The target was a DUF4376 domain-containing protein from an uncultured Paraglaciecola species, possibly a single domain of it. The site was mostly helical, with a short loop and a mixture of hydrophobic and polar side chains. The binder was a nanobody, numbered sequentially along its chain. All structures and outcomes here were model predictions, and none came from an experiment.

Target sequence: QKILELQAAYAAEIYANIDYDSKTWVADELAQEILAKVLSPGSVPLTQHWRDATETNYTVTHIYLQGLALAILTRNAPAEANLNSKVTLVNSATTEEAVNAITY

Starting nanobody: QVQLQESGGGLVQAGGSLRLSCAASGSISTVSRVGWYRQAPGKQREFVAISFAGITLYAGSVKGRFTISRDNAKNTVYLQMNSLEPEDTAVYYCNVRKGRQFYWGQGTQVTVSA

Predicted starting complex, target first:
């Protein structure tokens, strides 16, 4: 179904590896969940061990991770609006040809 | 499941201010991401302001004029809109991420007259 295809493309975008500070970082669902917990306002700002896309482990500061989180957010914020727009087009389409023409 | 209800929209003259509220049916204290988006007639929905783990991001067109905030005790997300311009006219939607799911409100109309 077209909506599942759109959701998959959205997920591929928002969970893709991300370039930050001349490194490529894993930014999948789990990484973002951990990042949200570590950066939560009630959390103690401690240094963390964080792994880039080549599985190299780095010791990074709380402030560094805030920068990484901002990069992820900057990429992901428009993606939510794009998914919404495409799902809306699918729900309003009256022919299979119109549905099939909709792409992420 | 979270239900969201926006309020505070209306008609305002250019240069004016509005404060939008988004009341959530469940606790938002554990919600990692809250945000405001808007959609003008004939345009795609665009992000306005997003808060994620204490970090805020604003669209360039609203930076310095709009402020997102939240009150976990009241389960409410706010958007303070100052120095409003006719170009800010749109339906404003709040959204919340809880776990893997995003929840949208039904929207509140903001109209800025010259």
């Amino acid at each position: 179904q077209k909506i599942l295809e759109l959701q998959a493309a959205y997920a591929a975008e928002i969970y893709a590896n991300i370039d930050y500070d001349s490194k490529t970082w894993v930014a999948d669902e789990l990484a973002q969940e951990i990042l949200a917990k570590v950066l939560s306002p009630g959390s103690v700002p401690l240094t963390q061990h964080w792994r880039d896309a080549t599985e190299t482990n780095y010791t990074v500061t709380h402030i560094y991770l805030q920068g990484l989180a901002l990069a992820i957010l900057t990429r992901n914020a428009p993606a939510e609006a794009n998914l919404n727009s495409k799902v809306t087009l699918v729900n309003s389409a009256t022919t299979e040809e119109a549905v099939n023409a909709i792409t992420y | 499941q979270v239900q969201l209800q926006e309020s505070g929209g209306g008609l305002v003259q250019a240069g004016g201010s509005l404060r939008l509220s988004c009341a959530a049916s469940g606790s938002i204290s554990t919600v990692s991401r809250v945000g405001w988006y808007r959609q003008a007639p004939g345009k795609q929905r665009e992000f306005v302001a997003i808060s994620f783990a204490g970090i805020t991001l604003y669209a360039g067109s609203v930076k310095g004029r709009f402020t997102i905030s939240r009150d976990n005790a009241k389960n409410t997300v706010y958007l303070q809109m100052n120095s409003l311009e006719p170009e800010d006219t749109a339906v404003y939607y709040c959204n919340v991420r809880k776990g893997r799911q995003f929840y949208w409100g039904q929207g509140t109309q903001v109209t800025v007259s010259a």

Each variant was built on and compared with the incumbent, the best design so far. Mutations always refer to the nanobody.

## Variant 1

R33→I + F52→L + R100→G + F102→P touched all three CDRs. R33 had grazed target L73, A77 and E80, while F52 lay against target A36, A69 and L73. R100 formed a salt bridge with target E29, and F102 rested on target Y10 and E80.

The set was predicted to be harmful. I33 found no steady partner, L52 lost target A69, G100 gave up the salt bridge, and P102 kept only target E80. Binder I55 also left target L70. These losses probably added up, and the starting design remained the incumbent.

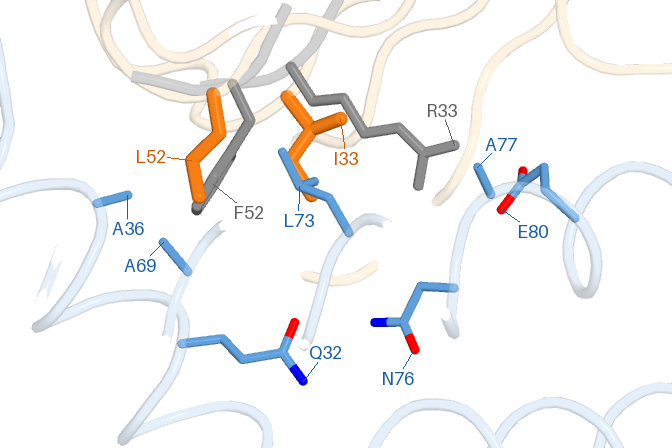
F52→L and R33→I near target A36, A69, L73 and E80, with old side chains gray, new ones orange and target residues blue. Each close-up shows one of several predicted models, with close polar atoms joined by dashes; the text follows the consensus of the predictions, so the two can differ.

## Variant 2

In S32→N + R33→Y + R97→K, the two CDR1 residues had made only light contact, S32 with target A36. R97, in CDR3, had hydrogen-bonded to target Y15.

The prediction was strongly harmful, with no reliable binding pose. Lysine keeps arginine's charge but has less reach and fewer hydrogen-bond donors, which may have mattered, though the CDR1 mutations could equally have been responsible.

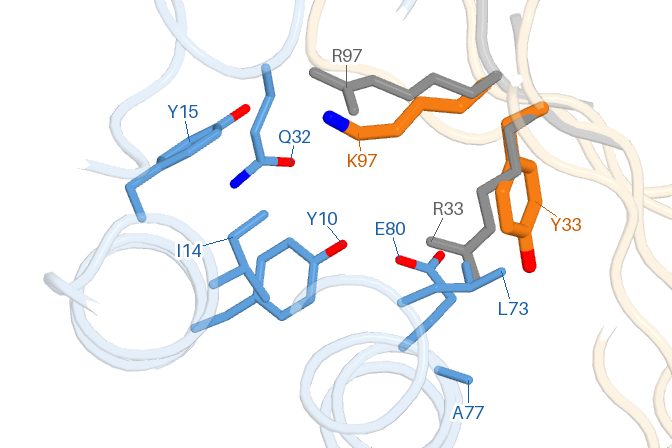
R33→Y and R97→K laid onto the incumbent's pose, near target Y15, Q32, L73 and E80.

## Variant 3

N95→D + R97→E placed two acids in CDR3. N95 had brushed target E80, and R97 supplied the bond to target Y15.

This pair was predicted to be very harmful, and the model could not place the nanobody with confidence. Repulsion from target E29 and E80 was a plausible cause.

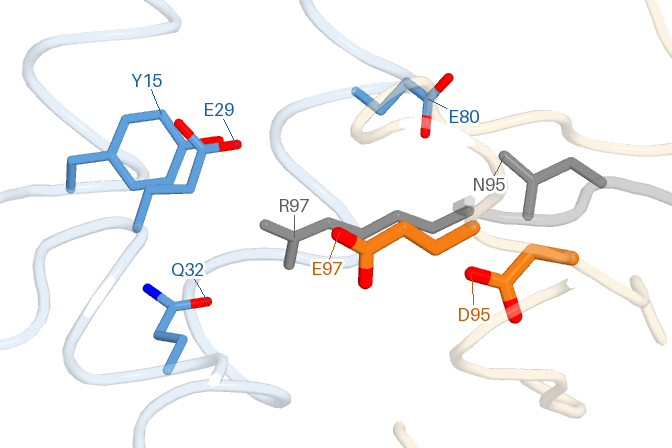
R97→E and N95→D with target Y15, E29, Q32 and E80.

## Variant 4

R33→L + A53→L + T56→Y replaced the lightly engaged R33 and two CDR2 residues. A53 had nestled against target A36 and L39, and T56 had skimmed target L70.

The combination was predicted to be severely harmful and gave no dependable pose. Leucine may have been too large for the space around A53, but that mutation was not tested alone.

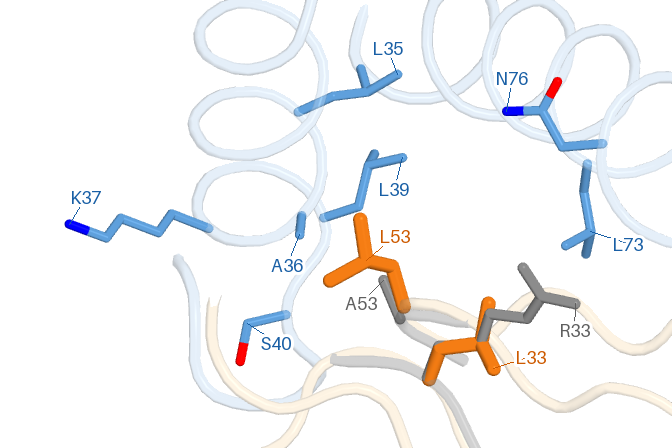
A53→L and R33→L laid onto the incumbent's pose, near target A36, L39, S40 and L73.

## Variant 5

I50→F + A53→L enlarged two CDR2 side chains. I50 had sat on target L73 and A77, and A53 on target A36 and L39.

A strongly harmful effect was predicted, again without a settled pose. Both variants carrying L53 had now fared badly, consistent with limited room there, although F50 could also have crowded the neighboring helix.

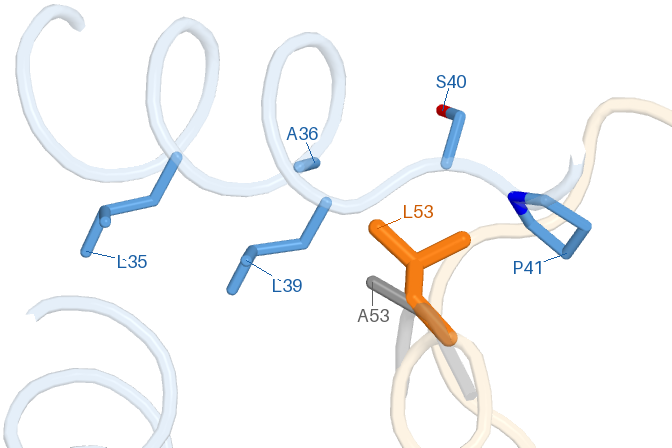
A53→L beside target L35, A36, L39, S40 and P41.

## Variant 6

G54→E + L57→Y changed a CDR2 glycine that just reached target P41 and a leucine that leaned on target L73.

The mutations were predicted to be very harmful, leaving the binding mode uncertain. Glutamate brought charge near a nonpolar proline, and tyrosine demanded more space than leucine. Either might have disturbed the fit.

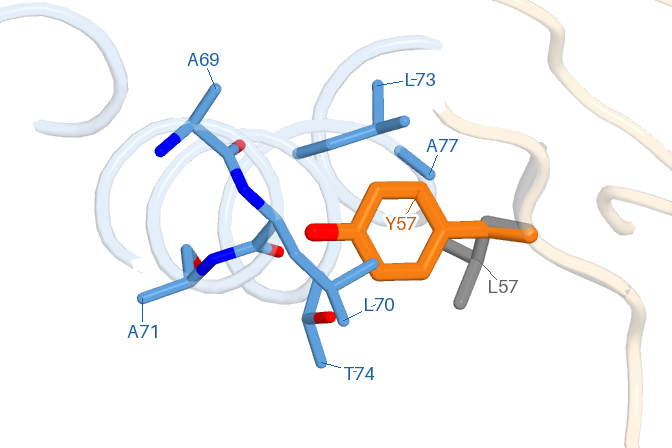
L57→Y laid onto the incumbent's pose, near target L70, L73, T74 and A77.

## Variant 7

G54→A + N95→G added a methyl group near target P41 and removed the side chain that had brushed target E80.

The result was predicted to be highly harmful. A54 did meet target P41 and made a backbone-to-backbone hydrogen bond with target L39, but G95 had no steady contact. Elsewhere, binder Y37 lost its bond to the target A77 backbone, F47 left target P78, and F102 left target Y10. Glycine at 95 may have loosened this side of the nanobody, outweighing the local gain.

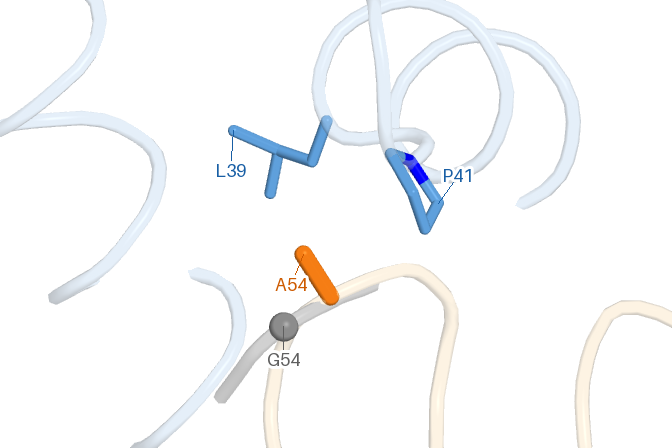
G54→A beside target L39 and P41.

## Variant 8

I50→F + I55→H + F102→K altered three hydrophobic contacts: I50 with target L73 and A77, I55 with target Q66 and L70, and F102 with target Y10 and E80.

The set was predicted to be strongly harmful, and no convincing pose emerged. Added bulk at 50 and polarity at the other two positions may each have spoiled the packing.

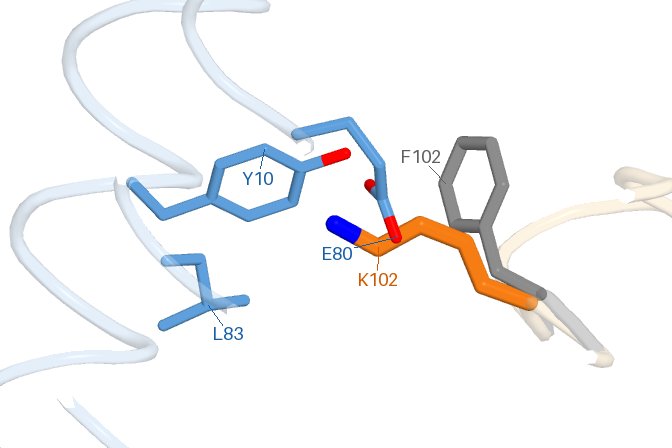
F102→K laid onto the incumbent's pose, near target Y10, E80 and L83.

## Variant 9

L57→R + F102→V changed the leucine on target L73 and the ring on target Y10 and E80.

The pair was predicted to be very harmful, with no trustworthy pose. Like tyrosine earlier, arginine was larger and more polar than L57 and perhaps suited that patch poorly. Valine's share was unknown, and the starting design was still the incumbent.

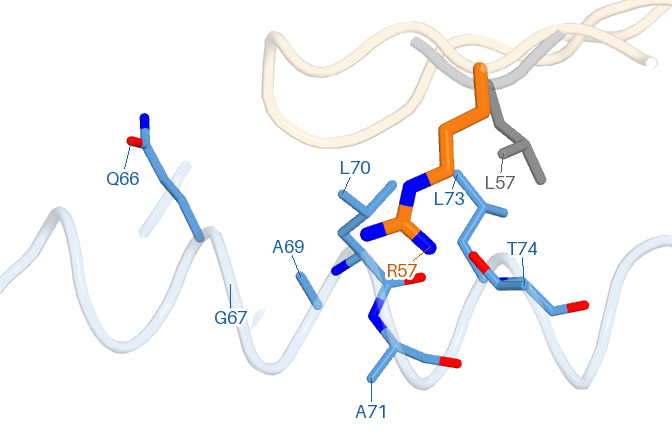
L57→R laid onto the incumbent's pose, near target Q66, L70, L73 and T74.

## Variant 10

I55→L + F102→L put leucine in place of the isoleucine on target Q66 and L70 and the phenylalanine on target Y10 and E80.

This pair was predicted to be helpful and became the incumbent. L55 kept both partners, while L102 kept target E80. Binder F52 gained target L35, R97 gained target I14, and framework Q44 hydrogen-bonded to target S85. Binder F47 lost target P78, and R100 stopped packing against target E29 but retained the salt bridge. The leucines may have let the whole interface settle better.

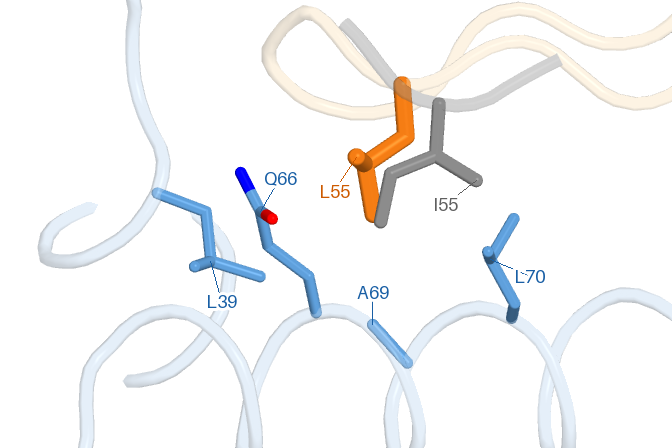
I55→L among target L39, Q66, A69 and L70.

## Variant 11

A53→F + R97→Y + G99→I + R100→Y changed the alanine beside target A36 and L39 and much of CDR3. R97 had contacted target I14, hydrogen-bonded to Y15 and formed a salt bridge with E80. The G99 backbone also bonded to target Y15, and R100 paired with target E29.

The prediction was severely harmful, with no credible pose. Removing both salt bridges while adding bulk at two small residues offered several possible causes.

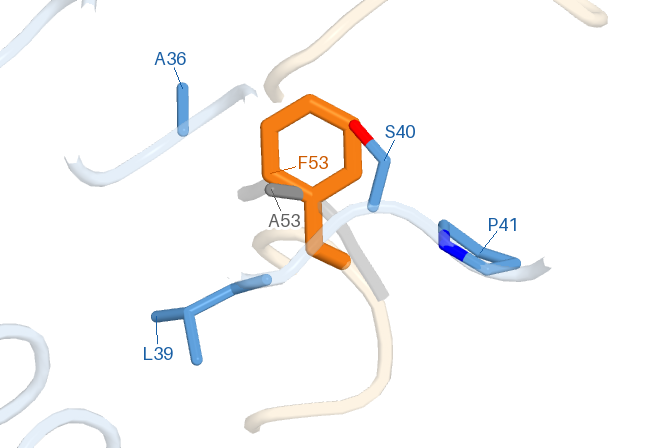
A53→F beside target A36, L39, S40 and P41.

## Variant 12

L55→F + L102→M replaced the incumbent's two new leucines, one against target Q66 and L70 and the other against target E80.

Although both positions stayed hydrophobic, the change was predicted to be very harmful, and the pose became unreliable. Histidine and phenylalanine at 55 had both appeared in poor variants, hinting that a ring fitted badly, but neither was isolated.

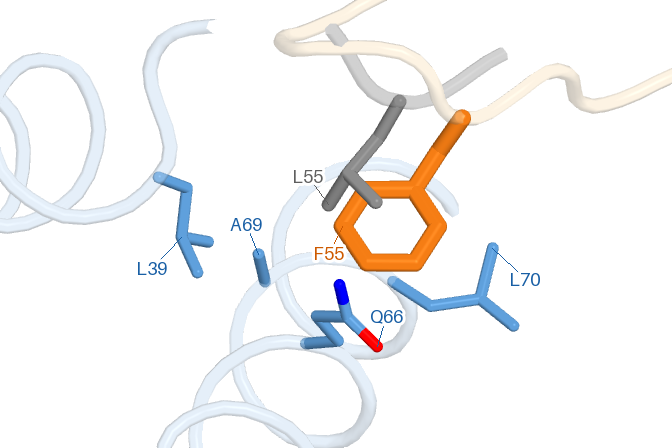
L55→F among target L39, Q66, A69 and L70.

## Variant 13

S32→L + R33→T + G54→S + Q101→D spanned the three CDRs. S32 and G54 had only grazed target A36 and P41, respectively. R33 formed a salt bridge with target E80 in this incumbent, and Q101 had no steady partner.

The set was predicted to be helpful and was carried forward. S54 met target P41 and hydrogen-bonded to the target L39 backbone through both its own backbone and its side chain. L32 packed against target Q32, and binder R97 gained a bond to that glutamine. T33 only skimmed target L73 and E80, and D101 stayed unengaged. The new contacts apparently outweighed losing the R33 salt bridge, the binder Q44 bond and the contact of I50 with target L73.

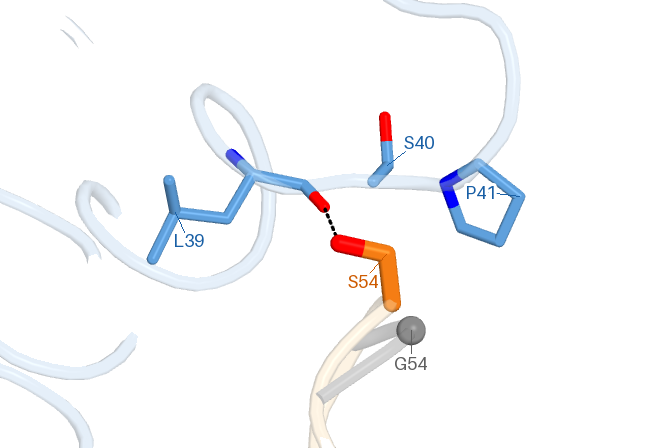
G54→S beside target L39, S40 and P41.

## Variant 14

V31→F + T33→Y + S54→G changed an unengaged CDR1 valine, the threonine near target L73 and E80, and the serine bonded to target L39.

The variant was predicted to be harmful and was dropped. Y33 packed against and hydrogen-bonded to target E80, while F31 found no partner. G54 lost both bonds to target L39 and scarcely reached P41, which seemed the likeliest cost.

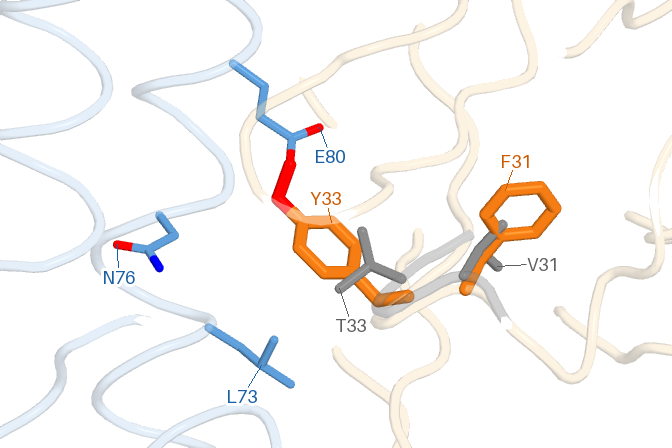
T33→Y and V31→F, with target L73, N76 and E80.

## Variant 15

T33→N + I50→L + F52→L + N95→Q made four modest substitutions. T33 had been lightly engaged, I50 rested on target A77, and N95 hydrogen-bonded to target E80. F52 spanned target L35, A36, A69 and L73.

Together they were predicted to be strongly harmful, with no secure pose. As in variant 1, leucine may have been too small to replace the F52 ring, though the other mutations confounded this reading.

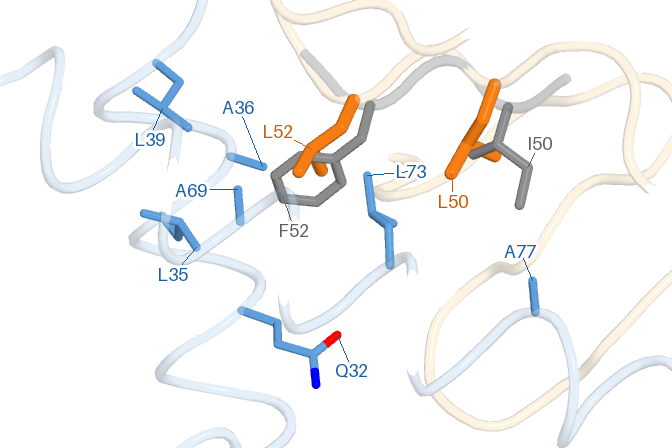
F52→L and I50→L among target L35, A36, A69, L73 and A77.

## Variant 16

I28→L + V31→F + L102→P changed two CDR1 residues without steady contacts and the CDR3 leucine, which by then touched target Y10 and E80.

The set was predicted to be helpful and became the incumbent. P102 lay against target Y10 and L83, and binder R100 gained target A11, while binder Y37 lost a bond to target E80. L28 and F31 remained unengaged. Proline may have shaped CDR3 favorably, but both P102 and F31 had appeared in harmful sets, so any benefit probably depended on context.

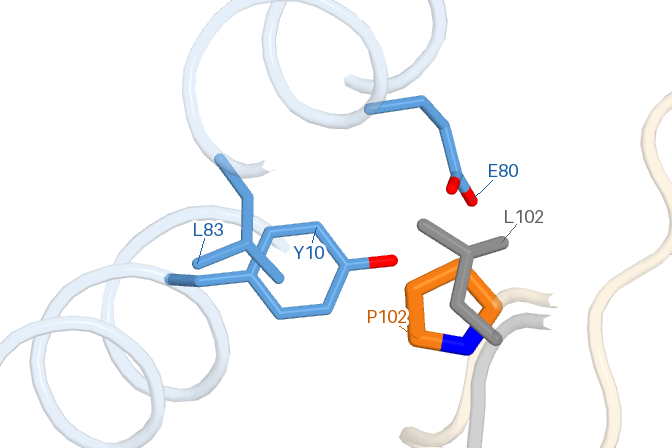
L102→P beside target Y10, E80 and L83.

## What the target wants

Variant 16 was the best design overall, predicted to be far better than the start and to form a confident interface. It carried I28→L + V31→F + S32→L + R33→T + G54→S + I55→L + Q101→D + F102→P.

Final nanobody: QVQLQESGGGLVQAGGSLRLSCAASGSLSTFLTVGWYRQAPGKQREFVAISFASLTLYAGSVKGRFTISRDNAKNTVYLQMNSLEPEDTAVYYCNVRKGRDPYWGQGTQVTVSA

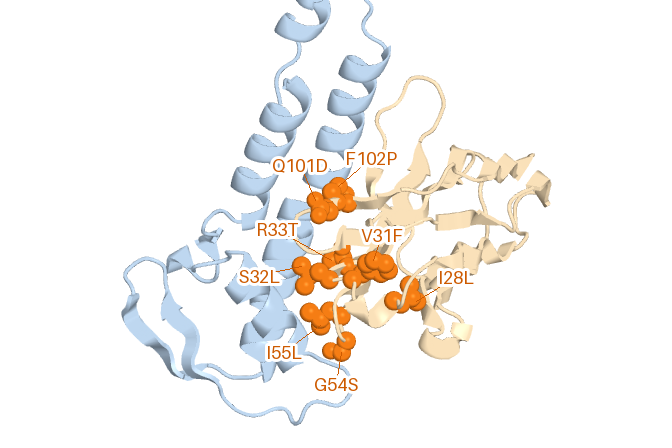
The final complex, with the target pale blue, the nanobody pale orange and side chains that differ from the start as orange spheres.

The predictions favored a closely fitted, mostly hydrophobic CDR2. That meant an aromatic F52 across target L35, A36, A69 and L73, a small A53 beside target L39, and aliphatic residues at 50, 55 and 57 along the target helix from Q66 to A77. A small hydrogen-bond donor at 54 suited the target L39 backbone, and leucine at 32 covered target Q32 and E33.

In CDR3, they favored R97, reaching target I14, Q32 and E80, with the backbones of G99 and R100 bonded to target Y15. Leucine or proline served at 102 near target Y10. Framework Y37, R45, F47 and W104 completed the interface across target A77 to N84.

The predictions argued against larger side chains at 53, rings at 50 or 55, bulky polar residues at 57, shrinking F52, and replacing N95 or R97, especially with acids. Every variant combined mutations, so these preferences remained inferences from groups of changes.